The binder covered a small patch on an archaeal protein of the ribosomal L7Ae/L30e/S12e/Gadd45 family. There, the start of the target's chain met helical and loop residues in a hydrophobic surface bordered by charged side chains.

The target sequence: MEILIEIKKLIGSEKLIIGADRVLKYLKAGKIEKVILASNCNKDVFGEIEHFANFSEVKIEKLDIPNDELGTVCKKPFSVAVVGILK

The starting binder, a nanobody of 114 residues: QVQLVETGGGLVQPGGSLRLSCTASGFTFSKQFMTWYRQAPGKQRELVAVISGSGNYRNYTDSVRGRFTISRDNTKNMVYLQMNSLKPEDTAVYYCNVLISDSWGQGTQVTVSS

The predicted pose of the binder on its target:
């Protein structure tokens, strides 16, 4: 439950990064503290995030909710498979 | 406008059970994560349970895990909290809410006392 509340508190702030491409960009720049994944996140996307996370102190948390429901938590009208939280 | 009406509270002895109900309106109920919070006297409101729009994801705070069950009926726009094995520490006003909302109803009082 803690991660859902954490996302809620950050909605609308610059610290909450929505989407795989954007999260990967910030992850490569060393700016990500935590990555949050929907249960049905694409396998290639997950592998790429894992690859870059191994070179930094990044927590990866995979939720038991699918991308359409993670989108709802983020207040987005679209599915969200990857969310990032900036340092 | 979001409206939330909690019912089913009352006085019960330790070890007893209560079922709380929440009637919701003013939003697309079936898509929203719904929650139960509680607030004991002199304490901050705390999250107790959460359920996804589909009902397939449910989670609980540690102090109630195994004793409380959140559920929903999307045909009736209702959320429920089944509370079993109640303890004096469960005494609080219970509120339902949409996860992403800060709008609150009146709540329903649950008192667990011998």
């Amino acid at each position: 439950m803690e991660i859902l509340i954490e996302i809620k508190k950050l909605i609308g702030s610059e610290k909450l990064i929505i989407g795989a491409d954007r999260v990967l960009k910030y992850l490569k720049a060393g700016k990500i503290e935590k990555v949050i994944l929907a249960s049905n996140c694409n396998k290639d996307v997950f592998g790429e995030i894992e690859h870059f996370a191994n070179f930094s102190e990044v927590k990866i948390e995979k939720l038991d909710i699918p991308n359409d429901e993670l989108g709802t938590v983020c207040k987005k009208p679209f599915s969200v498979a990857v969310v990032g939280i900036l340092k | 406008q979001v409206q939330l009406v909690e019912t089913g509270g009352g006085l019960v002895q330790p070890g007893g059970s209560l079922r709380l109900s929440c009637t919701a309106s003013g939003f697309t109920f079936s898509k929203q994560f719904m929650t139960w919070y509680r607030q004991a006297p002199g304490k901050q409101r705390e999250l107790v349970a959460v359920i996804s729009g589909s009902g397939n994801y449910r989670n609980y705070t540690d102090s109630v895990r195994g004793r409380f069950t959140i559920s929903r009926d999307n045909t009736k726009n209702m959320v429920y909290l089944q509370m079993n094995s109640l303890k004096p520490e469960d005494t609080a006003v219970y509120y339902c809410n949409v996860l992403i909302s800060d709008s609150w109803g009146q709540g329903t009082q649950v008192t667990v006392s011998s």

Every structure and binding effect described here was computed, with nothing measured. Residues are numbered sequentially along each chain, without an antibody numbering scheme. All mutations were in the binder, and each mutant was compared with the parent sequence, meaning the best design up to that point.

## Mutant 1: position 33

Phe33 to Leu changed a CDR1 residue that rested against the target's Leu4, Ile65, Glu69 and Val73. Predicted affinity decreased, and the parent sequence was kept. Leucine reached only Glu69 and Val73, and the binder's hydrogen bonds to Glu69 were rearranged. The smaller side chain probably could not span the hydrophobic patch.

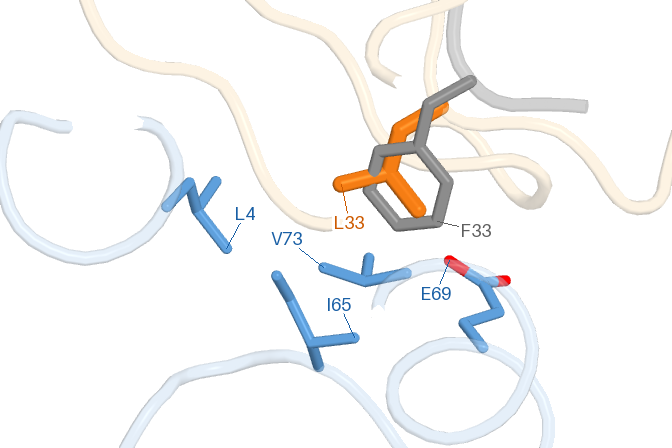
Phe33 to Leu, with the old side chain in gray, the new one in orange, and target residues Leu4, Ile65, Glu69 and Val73 in blue. The close-ups each come from a single predicted structure, whose polar contacts are dashed; only those that persist from model to model count as bonds in the text.

## Mutant 2: position 59

In CDR2, Asn59 to Asp put a negative charge on a residue lying against the target's Met1. Predicted binding was improved, and this became the parent sequence. Asp59 kept that contact and added a hydrogen bond to the Met1 backbone. A short acidic side chain may suit the positively charged amino terminus there.

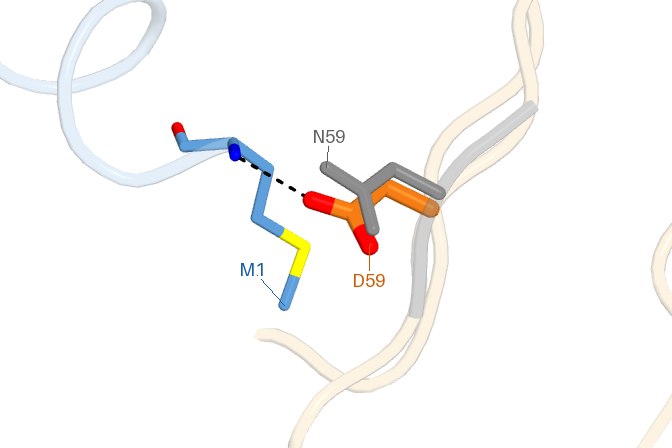
Asn59 to Asp beside the target's Met1.

## Mutant 3: positions 50, 99 and 100

Val50 to Leu, Leu99 to Phe and Ile100 to Val came together. Val50 in CDR2 had touched the target's Met1. In CDR3, Leu99 had contacted target residues Leu4 and Val73, with a backbone hydrogen bond to Lys8, while Ile100 lay against Val73 and Lys75.

The combination was predicted to be beneficial, and all three mutations were carried forward. Leu50 now also reached the target's Leu4, Phe99 covered Leu4, Ile5 and Lys8 with its backbone bond intact, and Val100 kept the same partners. Binder Ser101 lost its backbone bond to Lys8. Fuller hydrophobic packing could explain the gain, though no single mutation could be credited.

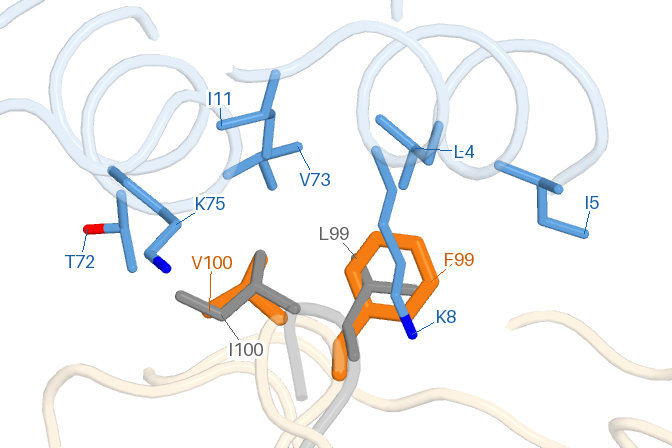
Leu99 to Phe and Ile100 to Val among target residues including Leu4, Ile5, Lys8, Val73 and Lys75.

## Mutant 4: positions 33, 50 and 100

Phe33 to Trp, Leu50 to Phe and Val100 to Trp enlarged three side chains that together covered the target's Met1, Leu4, Ile65, Glu69, Val73 and Lys75. Predicted affinity decreased sharply, so none was retained. The binder could no longer be placed reliably on the target, perhaps because the interface had no room for so much bulk.

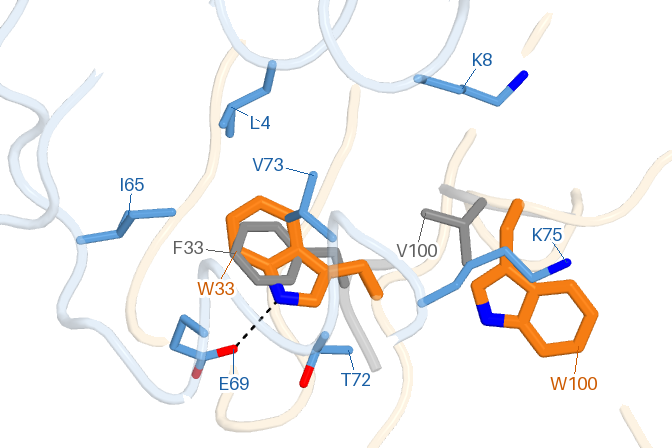
Phe33 to Trp and Val100 to Trp, with target residues including Leu4, Ile65, Glu69, Val73 and Lys75.

## Mutant 5: positions 32 and 53

Gln32 to Asn and Gly53 to Tyr altered residues that only grazed the target, at Thr72 and Glu69 respectively. Predicted binding was reduced, and the pair was dropped. Asn32 made no stable contact, whereas Tyr53 lay against the target's Asp68, Glu69 and Thr72 and formed hydrogen bonds with both acidic residues. These added contacts did not explain the decline.

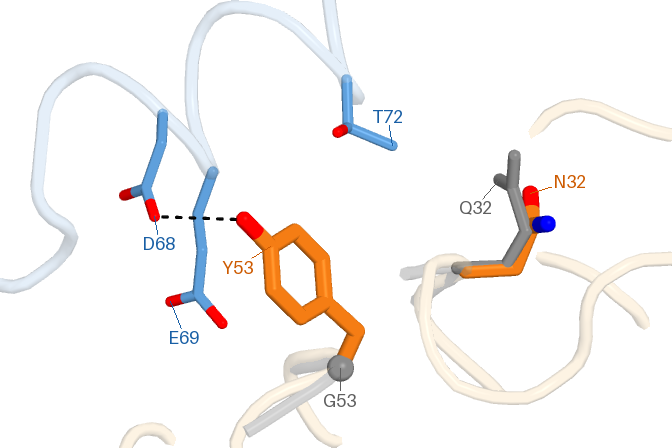
Gly53 to Tyr and Gln32 to Asn near the target's Asp68, Glu69 and Thr72.

## Mutant 6: positions 50 and 57

Leu50 to Lys and Tyr57 to Asp brought charges into CDR2. Leu50 had touched the target's Met1 and Leu4, while Tyr57 covered Leu4, Asp64 and Ile65 and hydrogen-bonded to the Met1 backbone. The pair was predicted to be strongly deleterious and was discarded. No dependable binding arrangement emerged, plausibly because charged groups are costly to bury against hydrophobic residues.

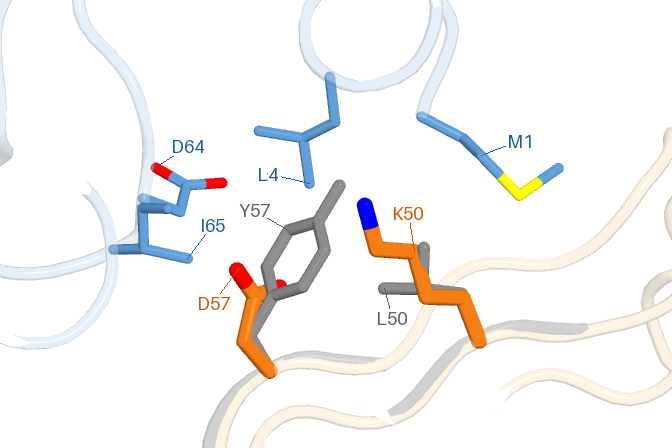
Tyr57 to Asp and Leu50 to Lys, laid onto the parent's pose beside target residues Met1, Leu4, Asp64 and Ile65.

## Mutant 7: positions 53 and 99

Gly53 to Leu was paired with Phe99 to Ile. The glycine had brushed the target's Glu69, and the phenylalanine had covered Leu4, Ile5 and Lys8. A large decrease in predicted affinity left the parent sequence in place. The mutant's position on the target was uncertain, and either crowding at position 53 or loss of the ring at 99 might have been responsible.

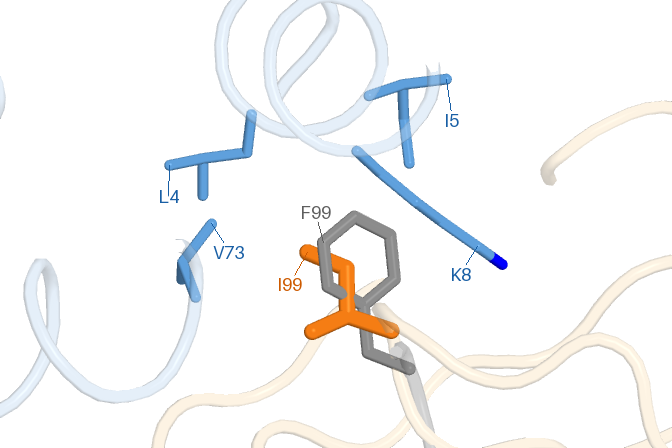
Phe99 to Ile with the target's Leu4, Ile5, Lys8 and Val73.

## Mutant 8: positions 99 and 102

Phe99 to Trp enlarged the ring over the target's Leu4, Ile5 and Lys8, while Asp102 to Ser replaced an acid in faint contact with Lys8. Predicted binding was greatly reduced, and neither mutation was kept.

Trp99 traded the target's Ile5 for Val73, bonding to its backbone, and binder Tyr37 gained a hydrogen bond to Lys8. However, binder Val100 lost contact with Val73, and Ser54 and Tyr57 lost hydrogen bonds to the target's Glu69 and Met1. The larger ring may have nudged the whole binder out of position.

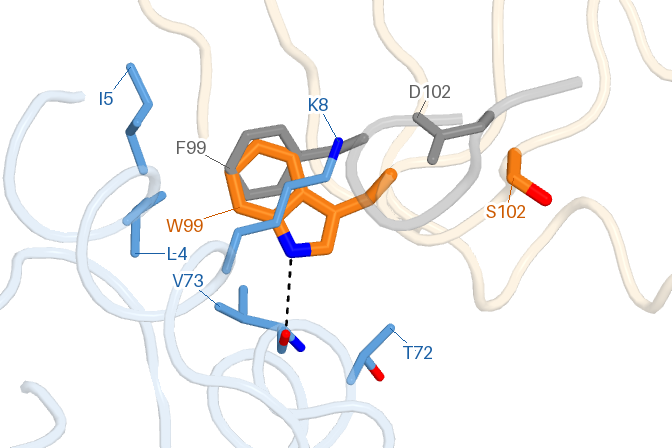
Phe99 to Trp and Asp102 to Ser with target residues Leu4, Ile5, Lys8, Thr72 and Val73.

## Mutant 9: position 101

Ser101 to Asp placed an acid where serine had skimmed the target's Lys8. The mutation was predicted to be neutral, and the parent sequence stood. Asp101 was just as loosely engaged, suggesting that the opposite charges were not positioned to form a salt bridge.

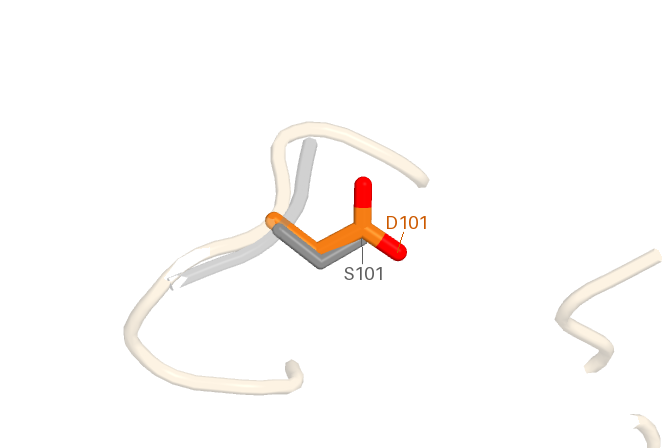
Ser101 to Asp, with no target residue close enough to be drawn.

## Mutant 10: position 99

Phe99 to Glu exchanged the ring on the target's Leu4, Ile5 and Lys8 for an acidic side chain. Predicted affinity decreased steeply, so phenylalanine stayed. No reliable complex was obtained. Any attraction to Lys8 apparently could not repay the lost packing over Leu4 and Ile5.

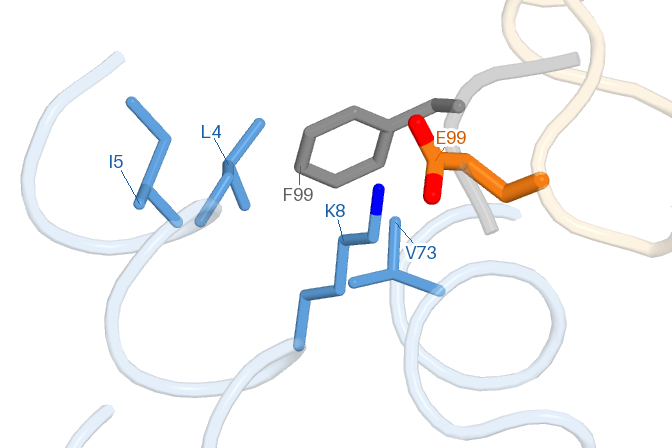
Phe99 to Glu, superimposed on the parent's pose with the target's Leu4, Ile5, Lys8 and Val73.

## Mutant 11: position 33

Phe33 to His put a smaller, more polar ring at the position contacting the target's Leu4, Ile65, Glu69 and Val73. This was predicted to be highly deleterious and was not adopted. His33 touched only Glu69. Binder Tyr57 also lost the target's Leu4, although Phe99 gained Val73. Together with the leucine result, this suggested that both size and hydrophobicity mattered at position 33.

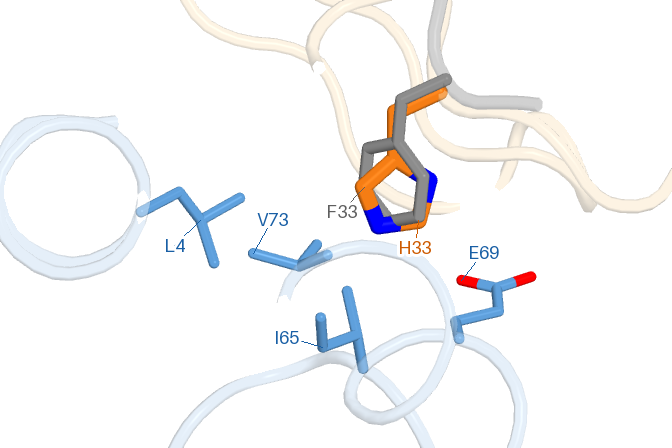
Phe33 to His beside target residues Leu4, Ile65, Glu69 and Val73.

## Mutant 12: positions 31 and 101

Lys31 to Tyr and Ser101 to Lys changed residues in light contact with the target's Thr72 and Lys8, respectively. Predicted binding was reduced, and both were set aside. The contacts remained marginal and offered no clear explanation, though repulsion between the new lysine and the target's Lys8 was one possibility.

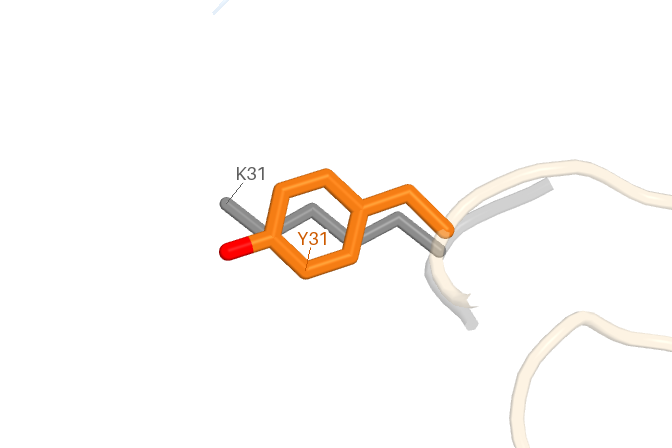
Lys31 to Tyr, with no target residue near enough to appear.

## Mutant 13: positions 50, 52 and 59

Leu50 to Ser, Ser52 to Tyr and Asp59 to Ala all fell in CDR2. Leu50 had rested on the target's Met1 and Leu4, Ser52 had hydrogen-bonded to Glu69, and Asp59 to the Met1 backbone. Predicted affinity decreased greatly, and the parent sequence was retained. The binder had no well-defined placement, possibly because packing and polar contacts were disturbed at once.

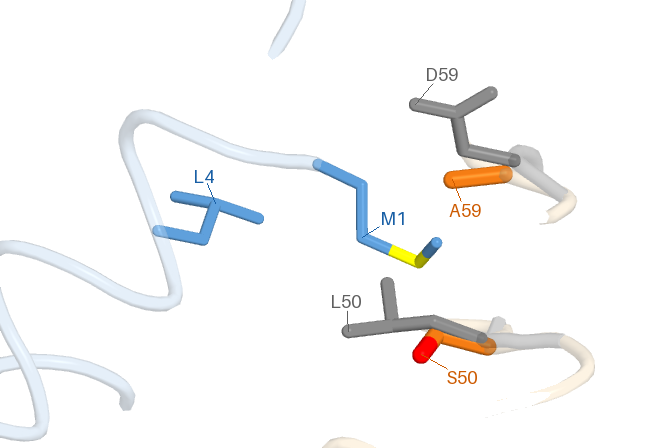
Asp59 to Ala and Leu50 to Ser, overlaid on the parent's pose near the target's Met1 and Leu4.

## Mutant 14: position 101

Ser101 to Asn swapped one uncharged polar residue for another at the fringe of the target's Lys8. Predicted binding was essentially unchanged, and serine remained. Asn101 also only grazed Lys8, as expected of a position at the edge of the interface.

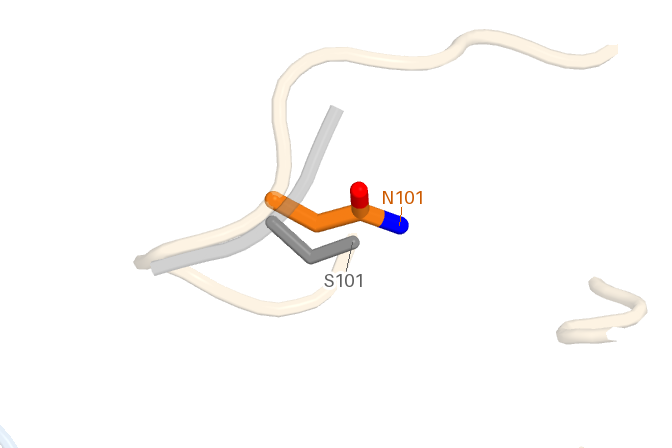
Ser101 to Asn, with no target residue within drawing range.

## Mutant 15: positions 33, 53 and 59

This mutant combined Phe33 to Ala, Gly53 to His and Asp59 to Tyr. Phe33 had spanned the target's Leu4, Ile65, Glu69 and Val73, Gly53 had brushed Glu69, and Asp59 had bonded to Met1. The set was predicted to be severely deleterious and went no further. The modelled complex was too uncertain to interpret. Losing the Phe33 ring probably contributed, given the single mutations there, but the other changes could have too.

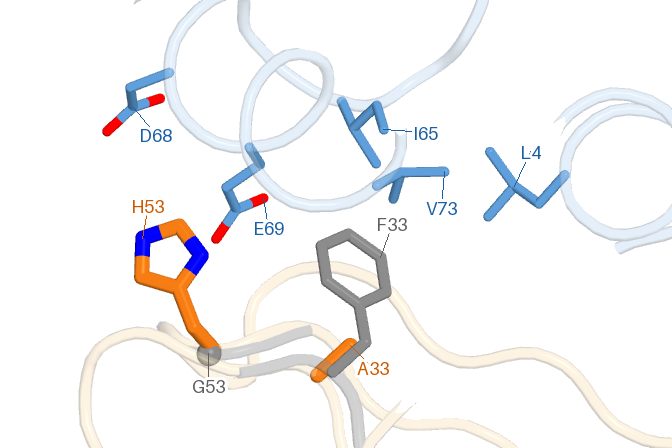
Phe33 to Ala and Gly53 to His, placed on the parent's pose with target residues Leu4, Ile65, Asp68, Glu69 and Val73.

## Mutant 16: positions 101 and 102

Ser101 to Asp and Asp102 to Leu altered neighbours that each lightly touched the target's Lys8. Predicted affinity increased, and both entered the parent sequence. Asp101 had no persistent target contact and Leu102 only skimmed Lys8, so the contacts left the gain unexplained. Since Ser101 to Asp alone had been predicted to be neutral, the benefit seemed to come from Leu102, by itself or in concert with Asp101.

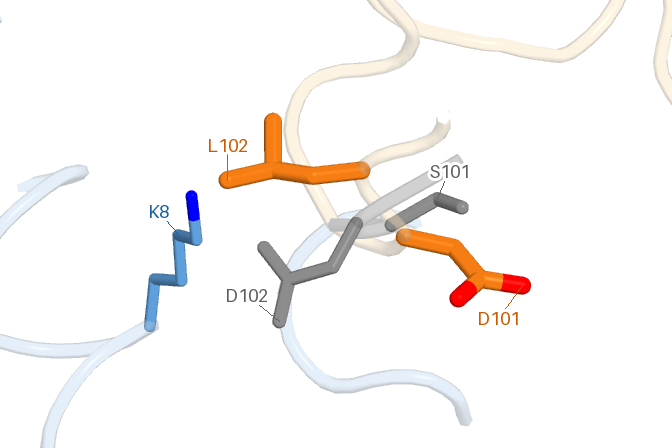
Asp102 to Leu and Ser101 to Asp near the target's Lys8.

## Mutant 17: positions 53, 57 and 59

Gly53 to Asn, Tyr57 to Phe and Asp59 to Glu were made together. Gly53 had grazed the target's Glu69, while Tyr57 and Asp59 had both hydrogen-bonded to the backbone of its Met1. Predicted binding was reduced, and the parent sequence held.

Phe57 still covered the target's Leu4, Asp64 and Ile65, and Glu59 still touched Met1, but both hydrogen bonds disappeared. Phenylalanine lacks tyrosine's hydroxyl, and glutamate may have been too long. Those losses perhaps outweighed the new contacts, which included a hydrogen bond from Asn53 to the target's Thr72 and a salt bridge from Asp101 to its Lys75.

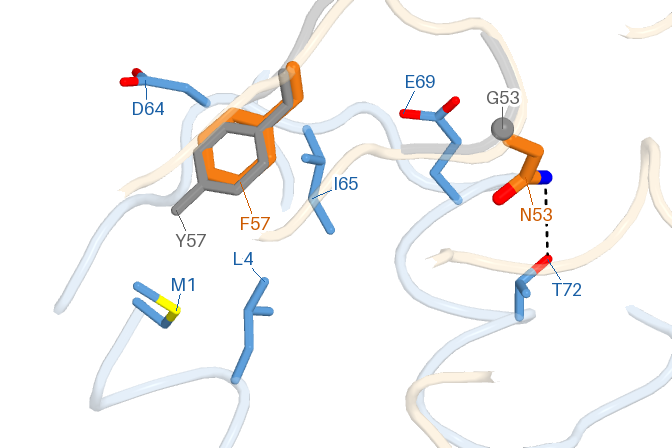
Tyr57 to Phe and Gly53 to Asn with the target's Met1, Leu4, Asp64, Ile65, Glu69 and Thr72.

## Mutant 18: positions 57, 59 and 100

Tyr57 to Trp and Asp59 to Asn changed the residues bonded to the target's Met1 backbone, while Val100 to Ala shortened the side chain on its Val73 and Lys75. Predicted affinity decreased substantially, and the mutations were rejected.

Both Met1 bonds vanished, as did the bond from binder Ser52 to Glu69, and Ala100 no longer reached Val73. New hydrogen bonds from Trp57 to the target's Asp64 and from the Ala100 backbone to Lys75 apparently did not compensate.

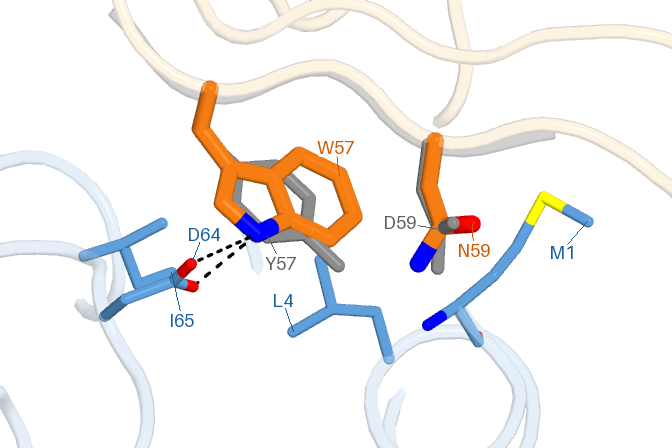
Tyr57 to Trp and Asp59 to Asn beside target residues Met1, Leu4, Asp64 and Ile65.

## The resulting design

Mutant 16 was the best design overall, with predicted binding greatly improved over the start. It carried Val50 to Leu, Asn59 to Asp, Leu99 to Phe, Ile100 to Val, Ser101 to Asp and Asp102 to Leu, and its interface was modelled with confidence.

Its sequence: QVQLVETGGGLVQPGGSLRLSCTASGFTFSKQFMTWYRQAPGKQRELVALISGSGNYRDYTDSVRGRFTISRDNTKNMVYLQMNSLKPEDTAVYYCNVFVDLSWGQGTQVTVSS

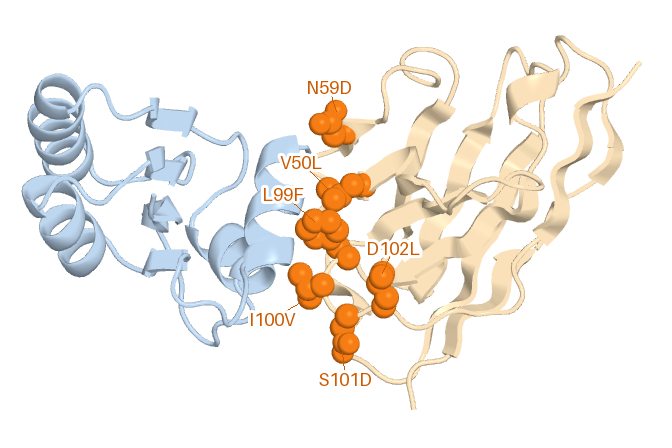
The final complex, with the target in pale blue, the binder in pale orange and the side chains that differ from the start as orange spheres.

The predictions favored a hydrophobic centre built from side chains of closely matched size. Binder Phe33 covered the target's Ile65, Glu69 and Val73, and Phe99 covered its Leu4, Ile5 and Lys8. Around them, Val100 lay on the target's Val73 and Lys75, and framework Leu47, never mutated, on Met1 and Ile5. Leucine was retained at positions 50 and 102, though neither was a main contact in the final model.

The favored polar contacts came largely from CDR2. Tyr57 supplied a ring for packing and, along with the short acid Asp59, hydrogen-bonded to the target's Met1 backbone. The small hydroxyl residues Ser52 and Ser54 held the target's Glu69. Position 101 in CDR3 was more forgiving, accepting serine, aspartate or asparagine.

The predictions argued most directly against a smaller or more polar residue at binder position 33 and an acid at 99. With less certainty, because the mutations came in groups, they also disfavored tryptophan in the interface, polar residues at 50, and replacing Gly53, Tyr57 or Asp59. On this surface, they favored preserving the central packing and the Met1 hydrogen bonds over adding contacts around the rim.